The target is an EscE/YscE/SsaE family type III secretion system needle protein co-chaperone from Gammaproteobacteria.

Target sequence: MARTERSFTSEIPDMTDVNDEPWFSTQQQLIDDERGVERDALLQKLADSARSVKRQMDAGVTPGEFARLDKLRLGLEAATDVVASVWRRHHPA

Starting nanobody, numbered sequentially rather than by an antibody scheme: QVQLVESGGGLVQPGRSLRLSCAASGYDFDPYRMAWYRQAPGKQRELVASISLFGTTNYADSVKGRFTISRDNGKNTVYLQMNSLKPEDTAVYYCNVYSTDYWGQGTQVTVSS

Modelled complex:
Amino acid sequence: MARTERSFTSEIPDMTDVNDEPWFSTQQQLIDDERGVERDALLQKLADSARSVKRQMDAGVTPGEFARLDKLRLGLEAATDVVASVWRRHHPA
Amino acid sequence: QVQLVESGGGLVQPGRSLRLSCAASGYDFDPYRMAWYRQAPGKQRELVASISLFGTTNYADSVKGRFTISRDNGKNTVYLQMNSLKPEDTAVYYCNVYSTDYWGQGTQVTVSS
């Protein structure tokens, strides 16, 4: 059986972990996270990704790369707000 | 451990300005979003302003146009410039890593003639 595709995208942050189909598992993890340990781990991962994106944008990039990084920036902001909202909703103080 | 220390509060007359500072320590990274909350006696704590690593801000309607939040990434410091202060701004102001239970001890702001 012949392979139809060769691709490796290791240089790009994996937005699937924060925004996509695994979200149901992540949402339950946040619901069960009474002490905020899982919340903090996700927020740290998002902040690390945001620093990387900001560093690349600040260093000067091609217009195409800027458009890609800007979409990642918007996704990171949205993901952070979702994590914060889900955790807060299920752990009112 | 994570510590947040507010400073810059005080007693001022209406119409004057104050600048609050929040220094964060014990973090291995800059927090994505930092916030200022306030709590007046007998009232619930309310969000005043927040700011992200990208500089995206959010303000309570009651302070828009008068207060400005800013941050100094790399120094883990967040500021709140409060202009045109009113008596209803009287409260304890708290710094917070947004959506977490990491809070400062608070700094009192009193606006009174």
């Amino acid at each position: 059986m012949a392979r139809t595709e060769r691709s490796f995208t290791s240089e790009i942050p994996d937005m699937t972990d924060v925004n996509d189909e695994p979200w149901f598992s992540t949402q339950q993890q946040l619901i069960d996270d009474e002490r905020g340990v899982e919340r903090d781990a996700l927020l740290q991962k998002l902040a690390d990704s945001a620093r990387s994106v900001k560093r690349q944008m600040d260093a000067g990039v091609t217009p195409g790369e800027f458009a890609r990084l800007d979409k990642l920036r918007l996704g990171l902001e949205a993901a952070t707000d979702v994590v914060a909202s889900v955790w807060r909703r299920h752990h009112p103080a | 451990q994570v510590q947040l220390v507010e400073s810059g509060g005080g007693l001022v007359q209406p119409g004057r300005s104050l600048r609050l500072s929040c220094a964060a320590s014990g973090y291995d990274f800059d927090p994505y979003r930092m916030a200022w909350y306030r709590q007046a006696p007998g009232k619930q704590r309310e969000l005043v302003a927040s700011i992200s690593l990208f500089g995206t801000t959010n303000y309570a309607d009651s302070v828009k146009g008068r207060f400005t939040i800013s941050r100094d990434n790399g120094k883990n410091t967040v500021y709140l410039q409060m202009n045109s202060l009113k008596p209803e701004d009287t409260a304890v102001y708290y710094c917070n890593v947004y959506s977490t239970d990491y809070w400062g001890q608070g700094t009192q702001v009193t606006v009174s003639s």

Every structure and binding effect below is a computational prediction, and none has been checked by experiment.

### Step 1: Y102->F

Y102, in the binder's CDR3, rests against target D40 and hydrogen bonds to it. Y102->F, placed in the starting design, seems unfavorable to predicted binding. Phenylalanine cannot make that hydrogen bond, but the variant has no reliable modelled pose, so the cause is uncertain. The starting design remains the current lead.

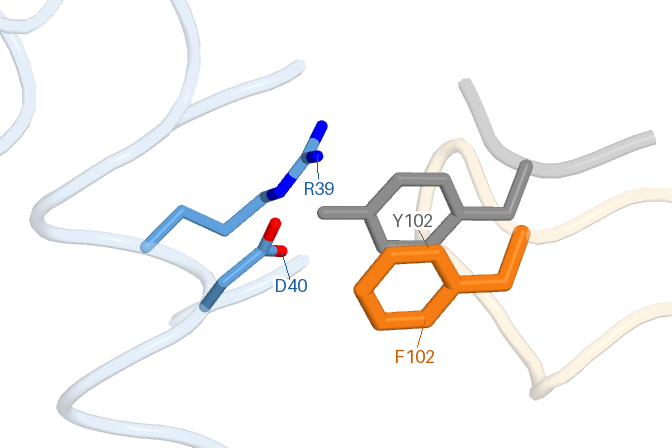
Y102->F beside target R39 and D40, with the old side chain gray, the new one orange and target residues blue. Throughout, dashed lines are the polar contacts of just the one model drawn; the text counts only contacts that most of the models share.

### Step 2: F54->Y

F54 in CDR2 lies against target A50, V53, K54 and R73. The change is F54->Y, and the predicted hold on the target is looser. The new contacts are unresolved, though a hydroxyl may be costly to bury among these largely aliphatic surfaces. F54 stays.

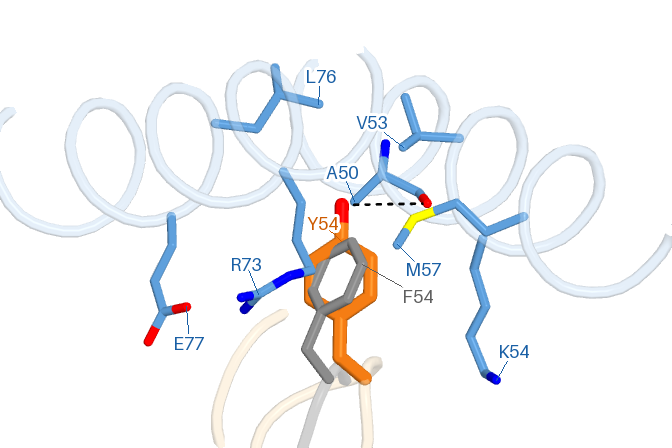
F54->Y among target A50, V53, K54, M57 and R73.

### Step 3: D30->Q and Y102->L

D30 in CDR1 only grazes target A47 and R51, while binder Y102 bonds to target D40. For the double variant, the modelled interface binds about the same. No dependable pose emerges, but Y102's hydrogen bond appears dispensable, at least alongside Q30. Neither substitution is kept.

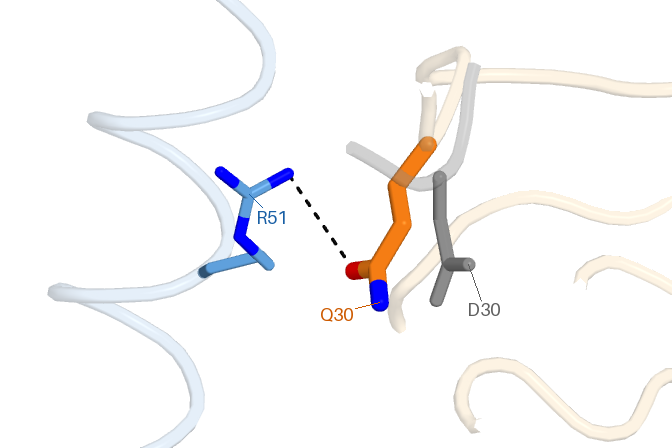
D30->Q near target R51.

### Step 4: F29->V

F29 in CDR1 leans on target Q44. Computed binding for F29->V is essentially unaltered. Valine makes no lasting contact, and binder Y32 trades target A50, E77 and T80 for L43. Binder P31 and L53 pick up target A47 and A50, respectively, so gains may offset losses. The current lead keeps F29.

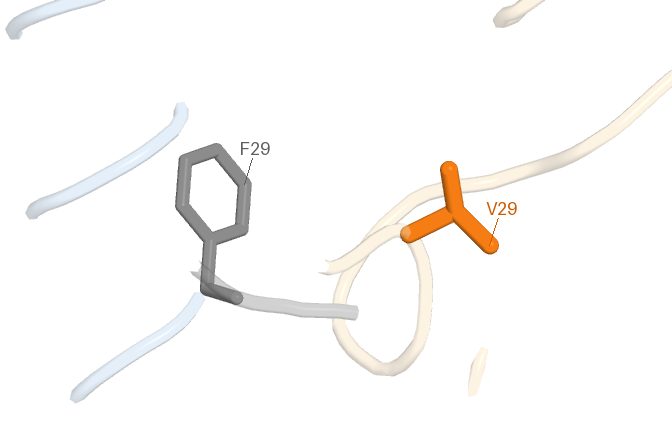
F29->V with the old binder overlaid on the new pose, and no target residue near enough to draw.

### Step 5: D30->Y

Binder D30, at the fringe of target A47 and R51, now changes alone. The D30->Y variant's predicted affinity is roughly maintained. Its placement is uncertain, but the result suggests that this aspartate is not essential by itself. The substitution is not carried forward.

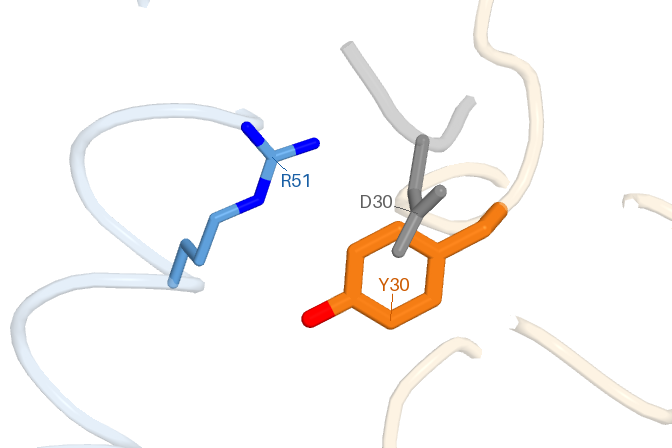
D30->Y next to target R51.

### Step 6: Y32->F

Y32 in CDR1 sits against target A50, E77 and T80. The predicted effect of Y32->F on binding is favorable. Phenylalanine keeps those partners and adds target A47 and L76. Binder R33 also gains a salt bridge to target E77, and binder S99 reaches target L43. Without its hydroxyl, the ring probably settles better into a nonpolar patch between the target's helices. This becomes the current lead.

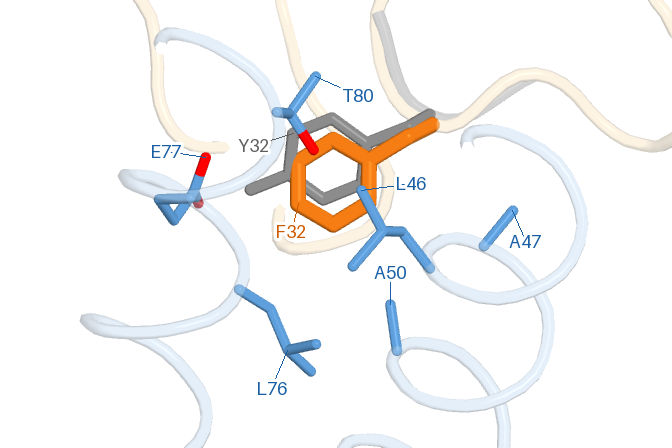
Y32->F among target L46, A47, A50, L76, E77 and T80.

### Step 7: P31->S

P31 in CDR1 has no consistent contact with the target. In the current lead, P31->S appears unfavorable to computed binding. With no trustworthy pose, contacts cannot explain this, but proline's rigidity may help position the neighboring F32. P31 stays.

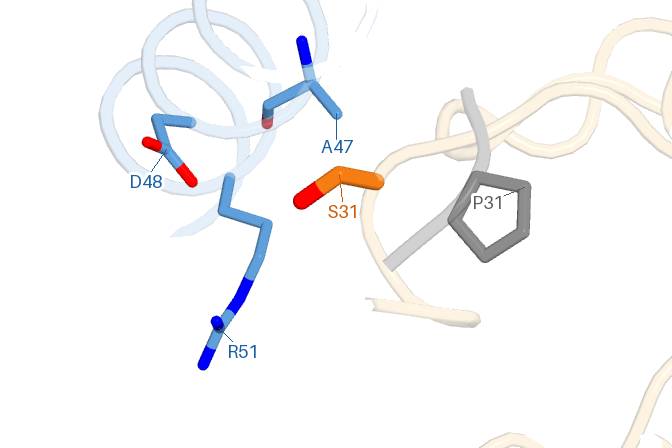
P31->S overlaid on the earlier design's pose, near target A47, D48 and R51.

### Step 8: D28->N and D30->N

In CDR1, D28 brushes target Q44, and D30 brushes target A47 and R51. With both changed to asparagine, the predicted hold is far looser. The variant cannot be placed reliably, and such light contacts do not explain the drop. Since position 30 tolerates neutral residues in earlier steps, losing D28 or both charges together may be responsible. Both aspartates stay.

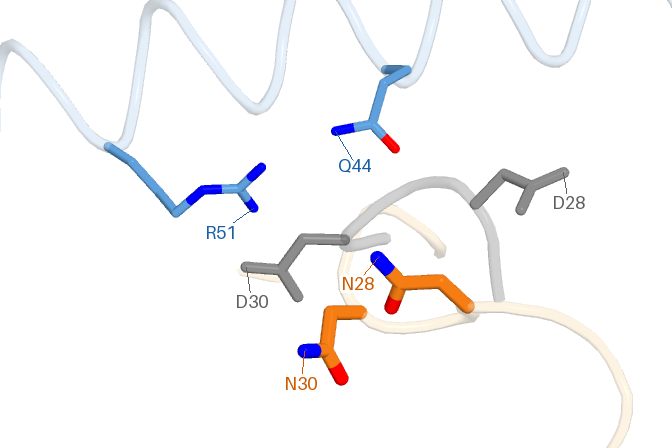
D28->N and D30->N near target Q44 and R51.

### Step 9: F29->R

Binder F29 still rests on target Q44. For the F29->R variant, the modelled interface binds better. Arginine forms a salt bridge with target D48 and lies along target R51, while binder Y102 gains a hydrogen bond to target R39. The new charge pair plausibly outweighs repulsion from R51, and neither phenylalanine nor valine can supply it. R29 joins the current lead.

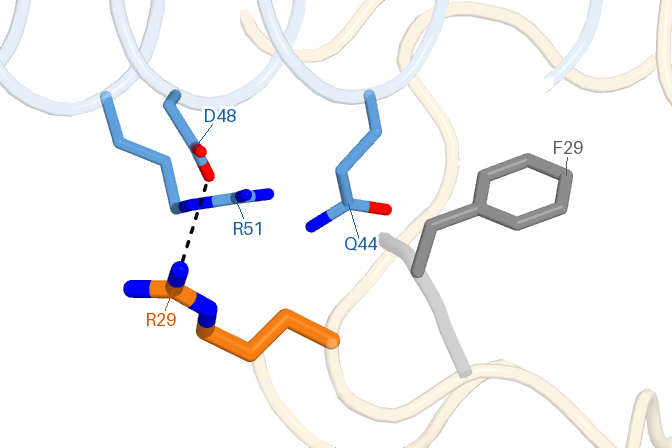
F29->R near target Q44, D48 and R51, with the old binder overlaid on the new pose.

### Step 10: S52->T and S99->Y

S52 in CDR2 hydrogen bonds to target E77. S99 in CDR3 touches target L43 and A84 and bonds to the backbone of T80. Computed binding for the pair of substitutions is weaker.

T52 keeps its bond, and Y99 covers target T80, D81 and A84, hydrogen bonding to D81. However, binder R33 loses its salt bridge to target E77, and binder D101 and Y102 lose their links to target R39. Those losses may explain the result, though neither substitution can be singled out. Both are dropped.

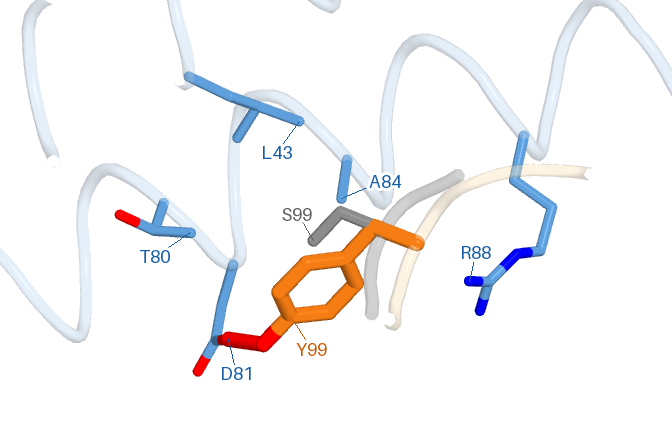
S99->Y among target L43, T80, D81, A84 and R88.

### Step 11: R33->Y and S99->Y

R33 in CDR1 pairs with target E77, and binder S99 contacts target L43, T80 and A84. This double variant's predicted affinity increases.

Both tyrosines rest on target T80 and hydrogen bond to D81. Y99 also contacts target A84 and makes a backbone hydrogen bond to R39. Binder F32, L53 and F54 gain target L46, R51 and M57, respectively, although binder T100 and Y102 give up contacts at target R39 and D40. Broader packing probably outweighs the losses. Y99 also appears in step 10, so its companion substitution seems to matter. Both tyrosines enter the current lead.

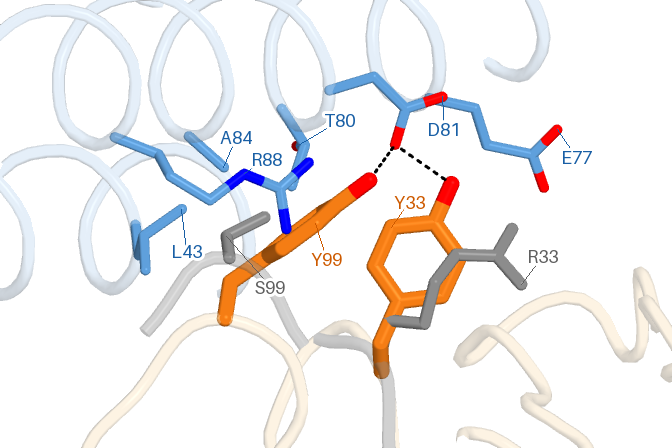
R33->Y and S99->Y near target L43, E77, T80, D81 and A84.

### Step 12: F32->Y

Binder F32 now nestles among target L46, A47, A50, L76, E77 and T80. The predicted effect of F32->Y on binding is strongly detrimental. The ring loses both leucines. Binder S52 and F54 lose target E77, which bonds to binder Y33 instead, and F54 also leaves target M57. As in step 6, the patch seems to suit a ring without a hydroxyl. F32 stays.

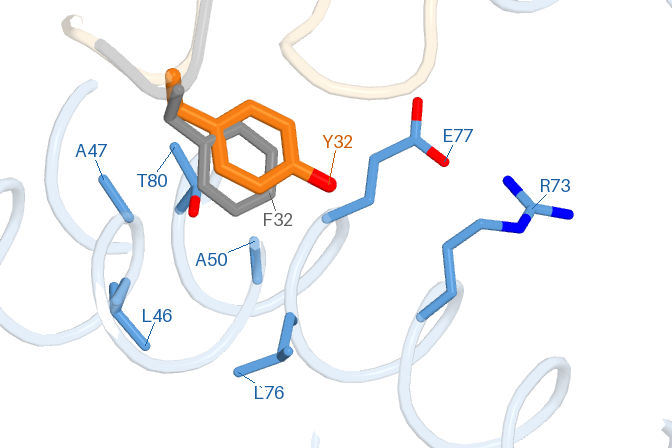
F32->Y among target L46, A47, A50, L76, E77 and T80.

### Step 13: R29->I and F32->Y

Binder R29 pairs with target D48, and binder F32 occupies the patch around target L46 and L76. Placed in the current lead, these substitutions seem highly unfavorable to predicted binding. There is no credible pose to inspect. Isoleucine cannot form the salt bridge, but F32->Y alone already causes a large drop, so the share of R29->I is unknown. Neither is kept.

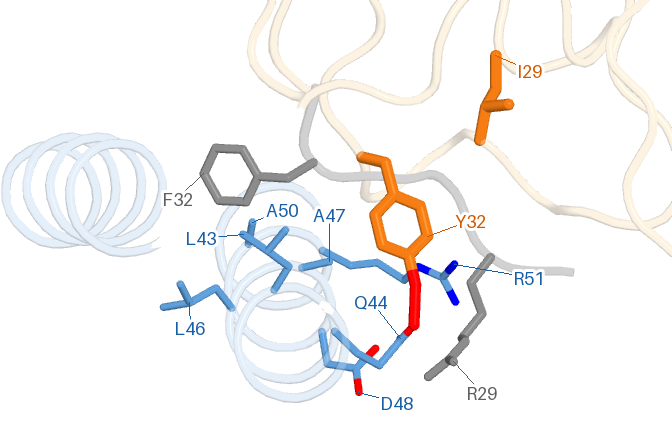
R29->I and F32->Y near target L46, A47, D48, A50 and R51.

### Step 14: Y99->E

Binder Y99 covers target T80, D81 and A84, with hydrogen bonds to D81 and R39. With Y99->E, the predicted hold is neither clearly tighter nor looser. The pose shifts, and glutamate forms a salt bridge with target R51, touches L43, Q44 and A47, and makes a backbone hydrogen bond to Q44. Binder Y33 loses its bond to target D81. One set of interactions apparently replaces another, and the current lead keeps Y99.

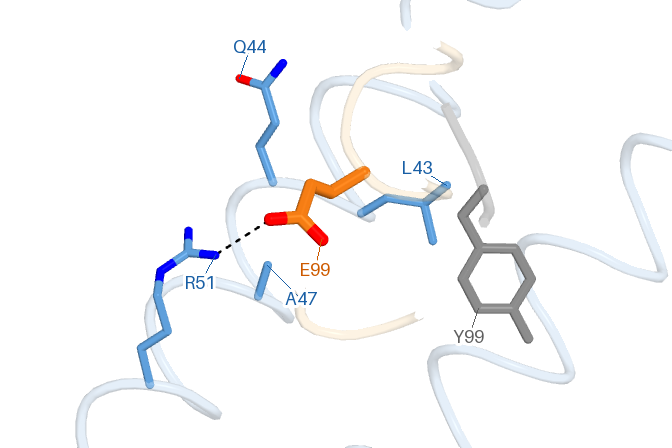
Y99->E near target L43, Q44, A47 and R51, with the old binder overlaid on the new pose.

### Step 15: L53->I and Y98->L

L53 in CDR2 lies on target A47, A50 and R51, while Y98 in CDR3 has no persistent target contact at this stage. For this variant, the modelled interface binds better. I53 keeps those neighbors and adds target K54, and L98 finds no stable partner. Isoleucine's branching may fit the helix surface better, but an indirect contribution from L98 cannot be excluded. Both are carried forward.

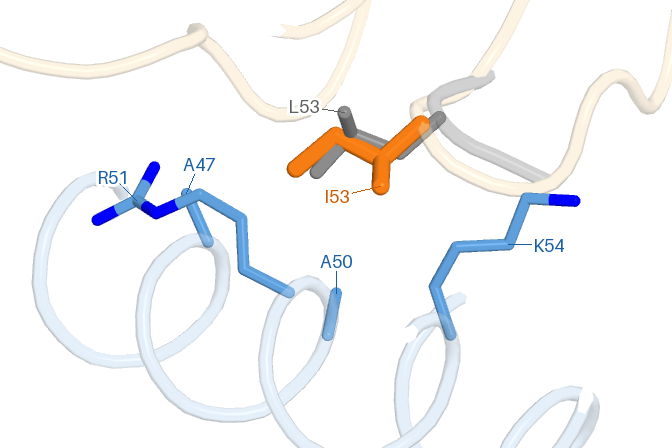
L53->I against target A47, A50, R51 and K54.

### Step 16: Y33->L and Y99->I

Binder Y33 and Y99 both touch target T80 and hydrogen bond to D81. Computed binding with the aliphatic replacements is much weaker. L33 has no regular contact, and I99 retains only target A84. Binder L98 gains target L43, but binder F32, I53 and F54 all lose some packing. Removing both rings and their bonds to D81 probably unsettles the wider interface. The tyrosines stay.

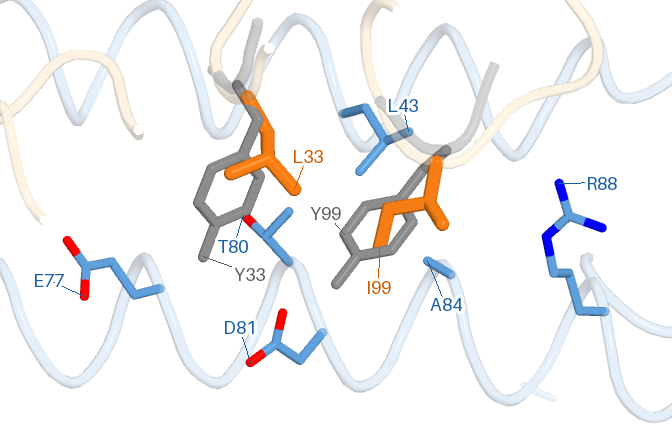
Y33->L and Y99->I near target L43, E77, T80, D81 and A84.

### Step 17: S52->Y

Binder S52 hydrogen bonds to target E77. The S52->Y variant's predicted affinity decreases sharply. No clear pose is available, but a bulky ring probably cannot fit where serine and threonine both make that bond. S52 stays.

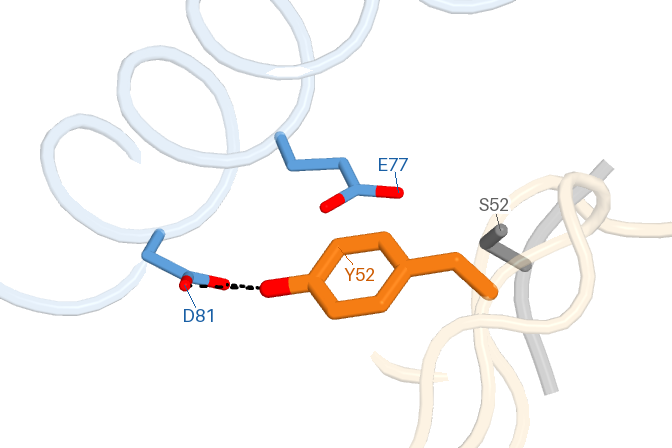
S52->Y near target E77 and D81.

### What the predictions favor

The best design comes from step 15 and is predicted to bind far better than the start, with a confidently modelled interface. It carries F29->R, Y32->F, R33->Y, L53->I, Y98->L and S99->Y.

Final sequence: QVQLVESGGGLVQPGRSLRLSCAASGYDRDPFYMAWYRQAPGKQRELVASISIFGTTNYADSVKGRFTISRDNGKNTVYLQMNSLKPEDTAVYYCNVLYTDYWGQGTQVTVSS

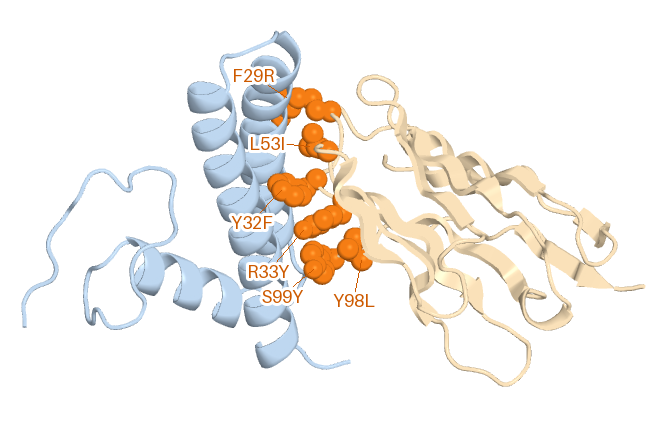
The final complex, with the target pale blue, the binder pale orange and side chains that differ from the start as orange spheres.

The predictions favor a nonpolar center on the binder. F32 sits in the patch around target L46 and L76, I53 lies along target A47 to K54, and F54 reaches target V53 and M57.

Around that center, they favor partners for the target's charged residues. Binder R29 pairs with target D48, and binder D101 with target R39. The small hydroxyl side chains of binder S52 and T56 bond to target E77, while binder Y33 and Y99 combine packing with bonds to target D81. Glutamate at 99 is tolerated, though with a shifted pose.

On the binder, the predictions argue against tyrosine at 32, 52 or 54, serine in place of P31, and phenylalanine at 102. They also disfavor neutralizing D28 and D30 together or making both 33 and 99 aliphatic. The results at P31 and the aspartates suggest that even residues with little direct contact can matter.